# Nanobody variants against a four-helix bundle protein

## The starting interface

The target is a four-helix bundle protein from the Terrabacteria group, possibly one domain of a longer chain.

Target sequence: MSDFRKLEVWQLARRLVADLYVITEGWPRSERYGLASQIQRAGVSIAANVAEGSGRKADGDFRRFVDFALGSASEVECLLILAGDLNLSHTAELETGIEDVRRVRRMLIGLRRSL

Starting nanobody: QVQLQESGGGLVQSGGSLRLSCAASRNVLDFIAIGWYRQAPGNQRELVASIYINDTLKYVDSVKGRFTISRDIAENTVYLQMNSLNPEDTAVYYCKGFLIESAGFRDYWGKGTQVTVSS

Structure prediction before any mutation:
Amino acid sequence: MSDFRKLEVWQLARRLVADLYVITEGWPRSERYGLASQIQRAGVSIAANVAEGSGRKADGDFRRFVDFALGSASEVECLLILAGDLNLSHTAELETGIEDVRRVRRMLIGLRRSL
Amino acid sequence: QVQLQESGGGLVQSGGSLRLSCAASRNVLDFIAIGWYRQAPGNQRELVASIYINDTLKYVDSVKGRFTISRDIAENTVYLQMNSLNPEDTAVYYCKGFLIESAGFRDYWGKGTQVTVSS
């Protein structure tokens, strides 16, 4: 099995997940089971899909999981924008999260092209 | 498999100090975060403090300035230094870690360690 821990995009996705949890942990308790939970799950899905795809033998299978990860990255960005619209966090904190997910997306696109 | 083991609990006088240890069976940097939670009888388990892989520290308001979370990578251990303890801190303290594996997100909990603060 390939070691997904050696993939730079997986390591970056892990750091994004930490950022997303830090961003959403300060939100009102009423948002924990709504928007915060959705952002957290979408972030975890990025890393999980990369890890799952890296264990597949065929590049076509791996590419499909990278596409799932790309979808999750778009969801994270969308939900962070909504969090800003709802004034749930400081603008600077949300901008950092959005830039982080965009960096992860760029790396996923590069990985996809290499497959 | 992943194991987390707490130690350092016990009985302490009000105003005293304790240091809890959470020993991990794998590299503590494999976890997105490791945190301490506590549960008093009849209450829900609540977050006390967390340390993230990006070095962010989070504390519940009631312990800020009194408790310090830290990580020793060489010993694969996360510590909770608890100072100025009061009876309201009496609880079972649990270590929780979360990480991402190929099968997805996983939470791991220790068995807990009792902290009792006498007045």

All structures and binding outcomes here are computational estimates, and none has been measured. Residues are numbered sequentially along each chain, without an antibody numbering scheme.

The nanobody meets a helical surface with all three binding loops. In CDR1, L29 and D30 hydrogen bond through their backbones to target R14, I32 rests on target R14 and A18, and R26 lies near the similarly charged target R5. In CDR2, Y52 covers target A18, Y21 and V22 and hydrogen bonds to target E25. Binder N54 hydrogen bonds to target D19, while T56 and K58 lean on target V22. In CDR3, F98 meets target Y21, I100 sits against target V17, V44 and A47, S102 touches target F4 and A51, and F105 lies on target V44.

Each variant is built on the incumbent, the best design so far, and compared with it.

## CDR1 and the nonpolar surface under CDR3

F31L replaces a CDR1 ring that only grazes target R14. The result is a predicted loss, and the starting design stays. The variant cannot be placed reliably on the target. With so little direct contact to lose, one possibility is that the phenylalanine supports the shape of its own loop.

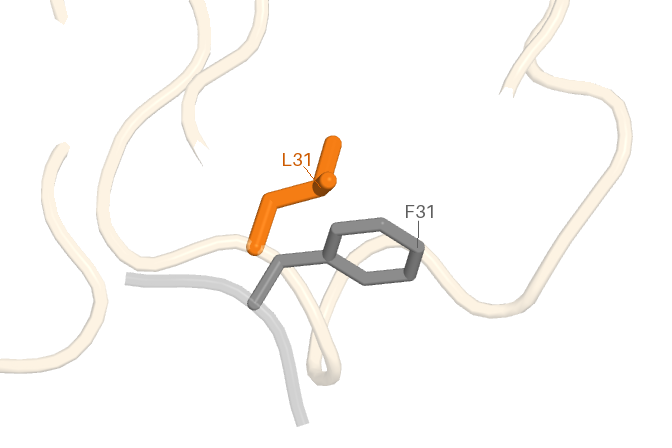
Binder F31L, with no target residue near enough to draw; close-ups show the old side chain in gray, the new one in orange and target residues in blue. Each close-up shows one of several predicted models, with close polar atoms joined by dashes; the text counts only contacts that most of the models share.

I100L changes the branching of the CDR3 side chain lying against target V17, V44 and A47. The modelled interaction gets weaker, and isoleucine is retained. No dependable pose emerges. Since the two residues share size and nonpolar character, this site probably distinguishes their shapes.

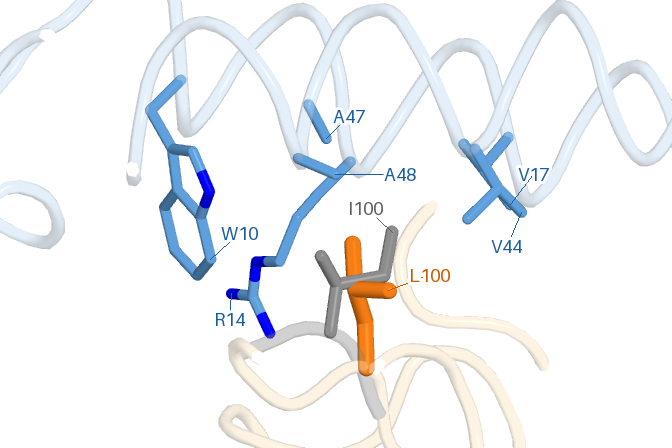
Binder I100L with target W10, R14, V17, V44, A47 and A48.

F98A cuts the CDR3 ring resting on target Y21 back to a methyl group. This is predicted to be severely damaging and is dropped. The binding geometry becomes uncertain, but alanine is plausibly too short to cover the tyrosine, leaving a gap in the packing.

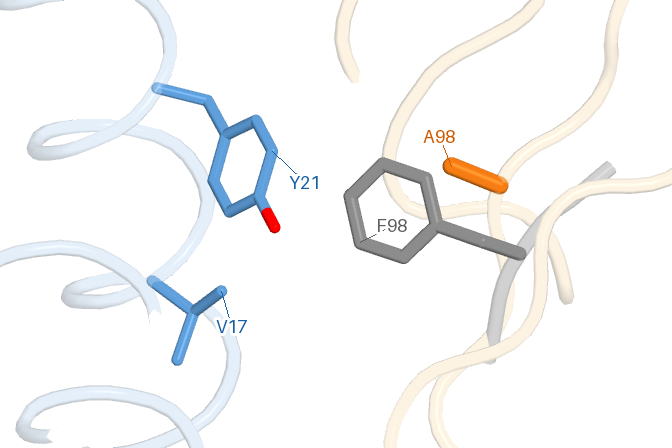
Binder F98A beside target V17 and Y21.

E101D shortens an acidic CDR3 residue that brushes target F4 and A51. The variant comes out ahead in the prediction and becomes the incumbent. Aspartate touches the same residues just as lightly, so the contacts do not explain the gain. A shorter side chain with the same charge may suit the loop's conformation.

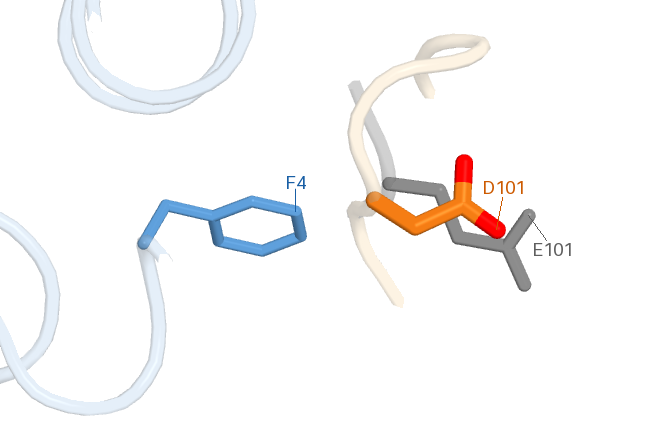
Binder E101D near target F4.

## The helix bearing target R14 and the tip of CDR3

D30Q and I53D together remove an acid from CDR1 and add one to CDR2. In the incumbent, the backbone of D30 hydrogen bonds to target R14, and that of I53 to target R15. A large predicted loss follows, and neither replacement is kept. The model finds no convincing placement. Either new residue could in principle make the same backbone bond, so altered loop shape or lost nonpolar bulk may be responsible, but the two effects cannot be separated.

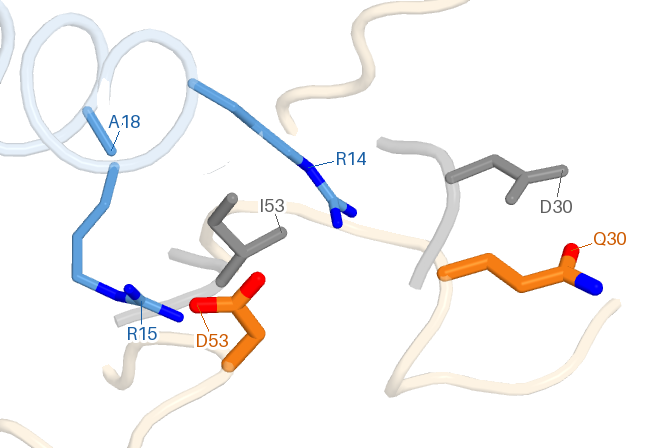
Binder I53D and D30Q with target R14, R15 and A18.

N54Y and I100F introduce aromatic rings where N54 hydrogen bonds to target D19 and I100 nestles among target V17, V44, A47 and A48. The pair comes out behind in the prediction and is set aside.

The nanobody shifts, with Y54 lying on target R15 and A18 and F100 on target F4 and W10. Target E25 gains a hydrogen bond from binder Y37, a salt bridge with binder K96 and, at its backbone, a hydrogen bond from binder K58. Binder R26 moves away from target R5, but L29 and D30 lose their backbone bonds to target R14. The new polar contacts apparently fail to make up for the original seating, though neither ring can be blamed alone.

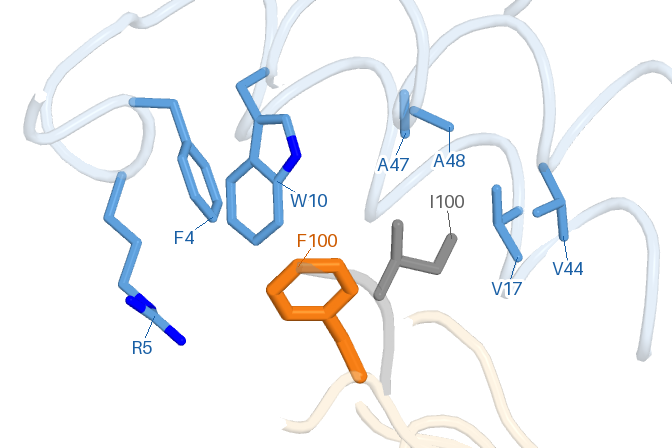
Binder I100F with target F4, R5, W10, V17, V44, A47 and A48.

A103G removes a CDR3 methyl group that has no persistent contact with the target. The prediction is essentially unchanged, so the incumbent keeps alanine. Glycine also makes no lasting contact, suggesting that the methyl matters little.

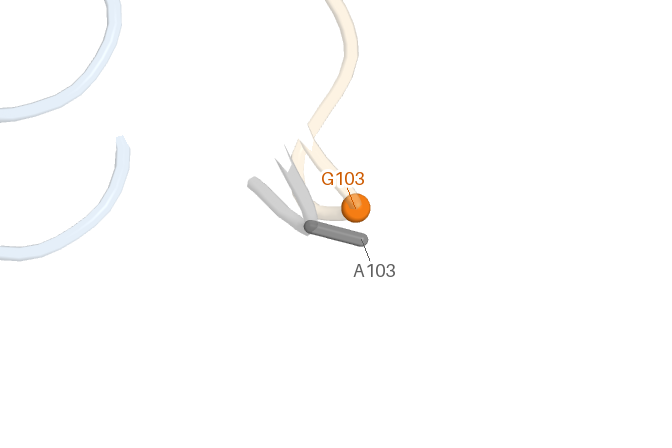
Binder A103G, with no target residue within drawing distance.

R26A and I32T both alter CDR1, where R26 sits near target R5 and I32, in this incumbent, rests on target V17 and A18. Together they weaken the modelled interaction and are not carried forward. Binder A26 has no stable target partner, and T32 lies on target R14 and A18. Farther off, S102 gains contact with target A51 and F105 loses target V44. Relieving charge repulsion should help in principle, so the smaller, more polar threonine may be the cost, but it is never tested alone.

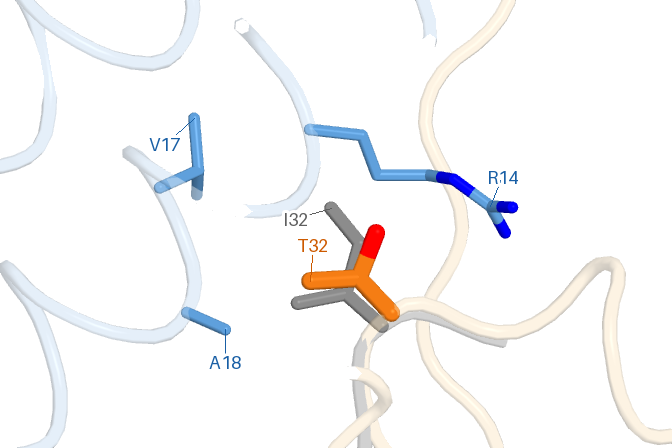
Binder I32T against target R14, V17 and A18.

## Around target Y21 and V44

Y52L replaces the CDR2 tyrosine that spans target A18, Y21 and V22 and hydrogen bonds to target E25. The modelled interaction gets much weaker, and tyrosine stays. There is no trustworthy pose to inspect. Leucine lacks both the broad ring and the hydroxyl, and either absence could matter where nonpolar surface adjoins an acid.

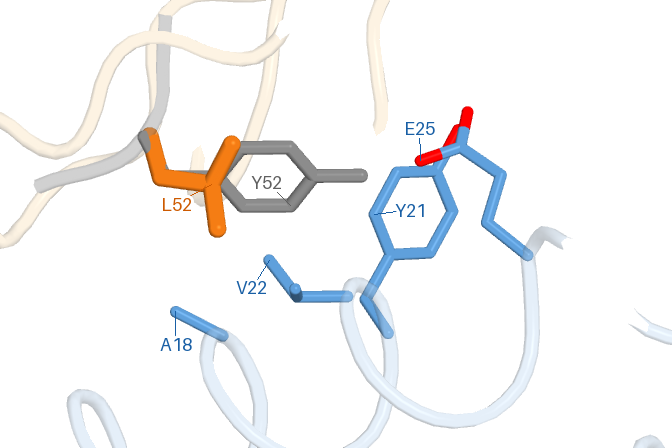
Binder Y52L with target A18, Y21, V22 and E25.

D30E, I100L and D101M are made together. Beforehand, the backbone of D30 bonds to target R14, I100 contacts target V17, V44, A47 and A48, and D101 skims target F4 and A51. The variant falls far behind in the prediction and is discarded. Its position on the target is unresolved. I100L was already unfavorable alone and probably contributes, while the shares of the other replacements are unknown.

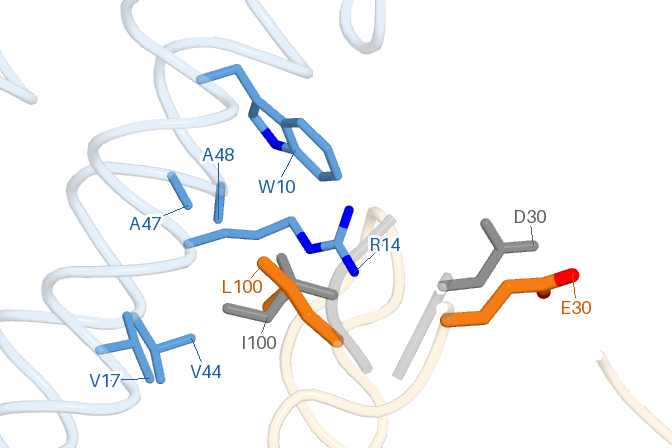
Binder I100L and D30E with target W10, R14, V17, V44, A47 and A48.

F98M and F105V exchange the CDR3 rings on target Y21 and V44, respectively, for smaller nonpolar side chains. The combination is predicted to be advantageous, and both join D101 in the incumbent. Binder M98 still meets target Y21, and V105 still meets target V44. Around them, I32 moves from target V17 and A18 to R14, I100 trades target V44 for R14, and S102 gains target A51. Reduced bulk may let the loops settle differently, though this variant alone cannot say which replacement matters.

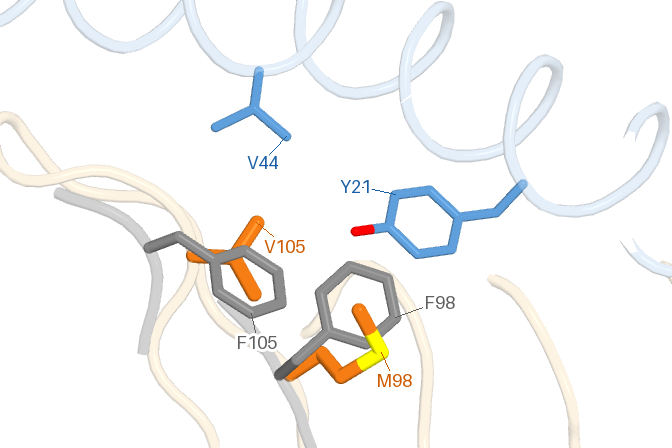
Binder F105V and F98M with target Y21 and V44.

## CDR2 at target R15 and the length of CDR3

I53Y puts a large ring in place of the CDR2 isoleucine lying along target R14 and R15. The predicted loss is large, and the incumbent stands. Tyrosine nevertheless touches target R14, R15 and A18 and hydrogen bonds to the backbone of target R15. Binder K58 also gains a bond to the backbone of target V22, while I100 loses target R14. These contacts do not readily explain the result, and a busier interface need not be a better one.

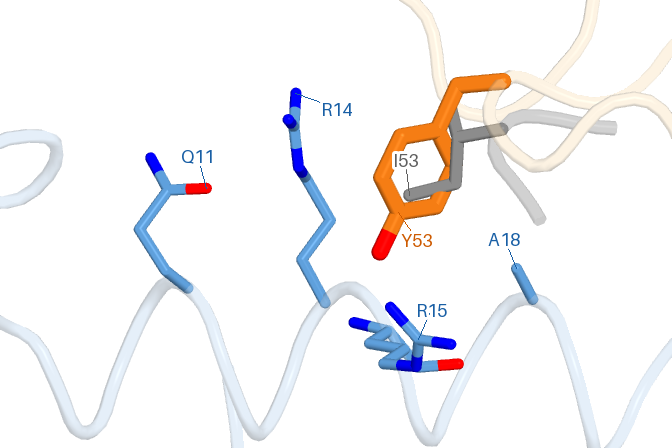
Binder I53Y with target Q11, R14, R15 and A18.

S102A takes the hydroxyl off a CDR3 residue resting on target A51 and E52. It is predicted to be tolerated, with no clear change, and serine remains in the incumbent. Alanine keeps the same partners, which suggests that this contact does not depend on the hydroxyl.

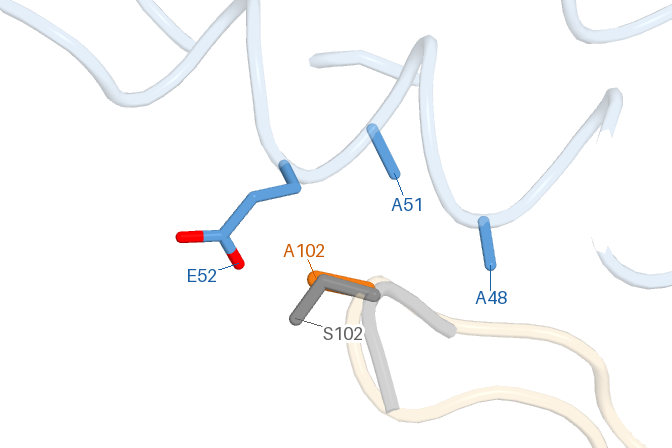
Binder S102A near target A48, A51 and E52.

M98F restores the original ring where methionine contacts target Y21. The prediction comes out about level, so methionine stays. Phenylalanine covers the same tyrosine, I32 regains target A18, and I100 returns from target R14 to V44. The earlier paired gain therefore probably comes from F105V. Taken with F98A, the result suggests that binder position 98 needs nonpolar bulk but does not require a ring.

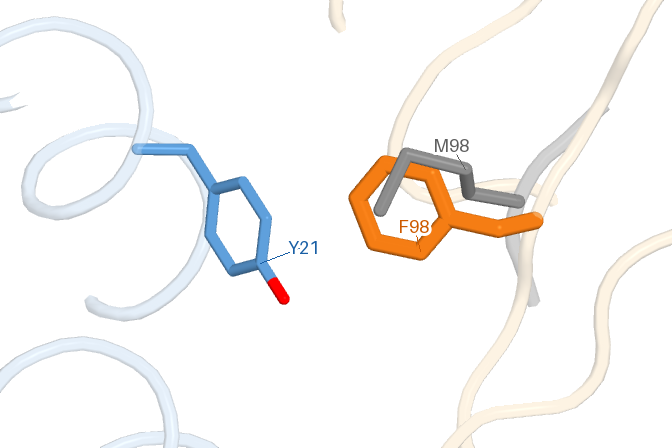
Binder M98F against target Y21.

D101Y replaces the CDR3 aspartate that lightly touches target F4, A48 and A51. This is predicted to be damaging, and aspartate is kept. Tyrosine only grazes target A48, and neighboring binder S102 loses target A51 and E52. The ring may displace the loop tip, an interpretation that also fits the preference for aspartate over the longer glutamate.

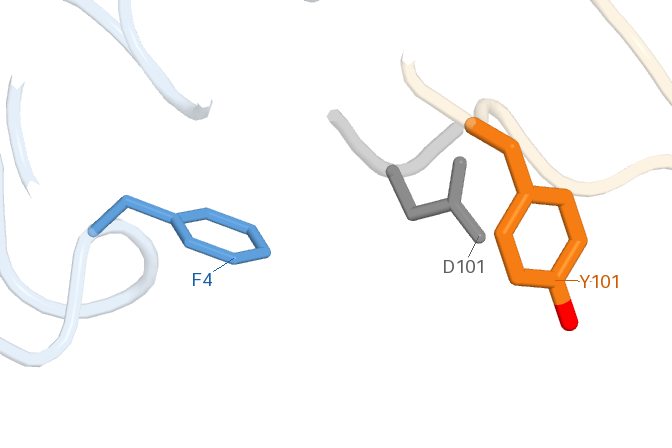
Binder D101Y near target F4.

## The flanks of CDR2 and CDR3

I53R and K58Y change CDR2 where I53 lies on target R14 and R15 and K58 on target V22 and E25. The modelled interaction weakens sharply, and both are dropped. No reliable arrangement is found. An arginine beside the target's arginines could be repelled, but K58Y is not tested separately. Variants with aspartate or tyrosine at binder position 53 also fare badly, so a need for isoleucine's compact nonpolar shape is the broader inference.

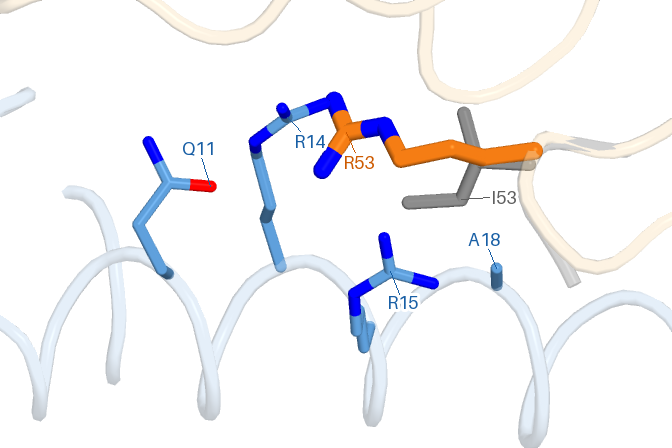
Binder I53R, laid onto the earlier design's pose, with target Q11, R14, R15 and A18.

D55G, S102A and V105E span CDR2 and CDR3. Binder D55 has no consistent target partner, S102 rests on target A51 and E52, and V105 touches target V44. There is no appreciable predicted gain or loss, and the incumbent holds. Binder G55 remains unengaged, A102 keeps the serine's contacts, and E105 hydrogen bonds to target Y21 while still touching target V44. Binder I32 picks up target A18, and I100 exchanges target R14 for V44. The new bond may be offset by the cost of taking a carboxylate out of water, or by glycine loosening CDR2.

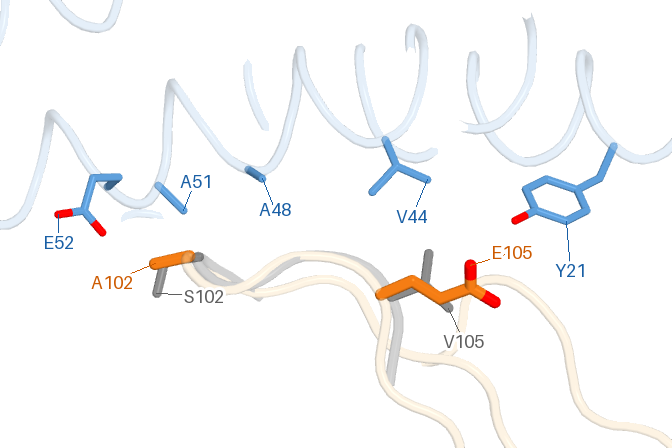
Binder S102A and V105E with target Y21, V44, A48, A51 and E52.

S102A, V105E and R106Q all fall within CDR3. Again S102 starts on target A51 and E52 and V105 on target V44, while R106 has no sustained target contact. The outcome is a predicted gain, and all three replacements are adopted. Binder A102 retains its partners, E105 hydrogen bonds to target Y21 without packing against V44, and Q106 remains unengaged. As before, I32 gains target A18 and I100 moves from target R14 to V44.

This variant differs from the preceding one only in keeping D55 and carrying R106Q. Neither position steadily touches the target, so direct contacts do not explain the difference. Loop conformation, or less positive charge facing an arginine-rich site, could play a part.

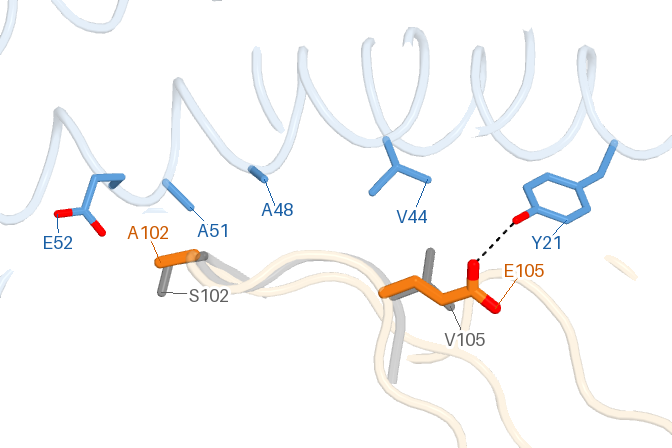
Binder S102A and V105E beside target Y21, V44, A48, A51 and E52.

## The resulting interface

The last incumbent is the best design overall and comes out far ahead of the start in the prediction, with a confidently modelled interface. It carries F98M, E101D, S102A, F105E and R106Q, all in CDR3.

Final nanobody: QVQLQESGGGLVQSGGSLRLSCAASRNVLDFIAIGWYRQAPGNQRELVASIYINDTLKYVDSVKGRFTISRDIAENTVYLQMNSLNPEDTAVYYCKGMLIDAAGEQDYWGKGTQVTVSS

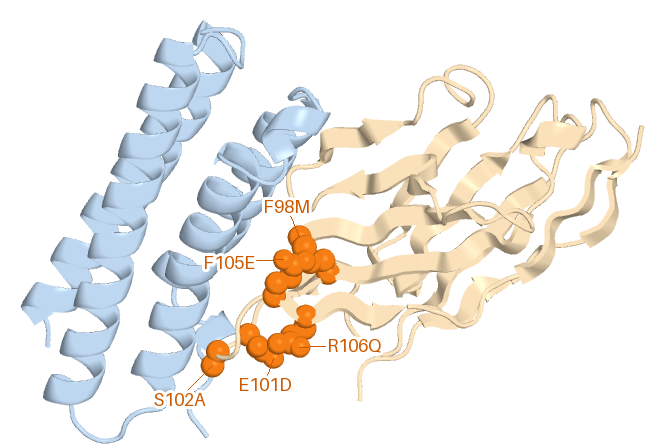
The whole final complex, with the target in pale blue, the binder in pale orange and side chains that differ from the start as orange spheres.

The predictions favor a binder that covers the target's nonpolar helical surface with closely fitting side chains. Tyrosine at binder position 52 spans target A18, Y21 and V22 and reaches E25. Isoleucine at 100 fits target V17, V44 and A47, and either methionine or phenylalanine at 98 covers target Y21. The favored designs also keep binder F31, I32 and I53, the CDR1 backbone bonds to target R14, and the bond from N54 to target D19, although positions 30, 32 and 54 are changed only in combinations.

The latter part of CDR3 allows more freedom. The predictions favor a short aspartate at 101 and accept serine or alanine at 102. At 105 they favor valine over phenylalanine, and also accept a glutamate that bonds to target Y21, best seen alongside A102, Q106 and a retained D55.

They argue against stripping the bulk from binder position 98, putting leucine at 31, 52 or 100, and placing tyrosine at 53 or 101. Charged residues at 53 are also suspect, though tested only in pairs. Extra contacts bring no predicted benefit when they come at the expense of the nanobody's original seating.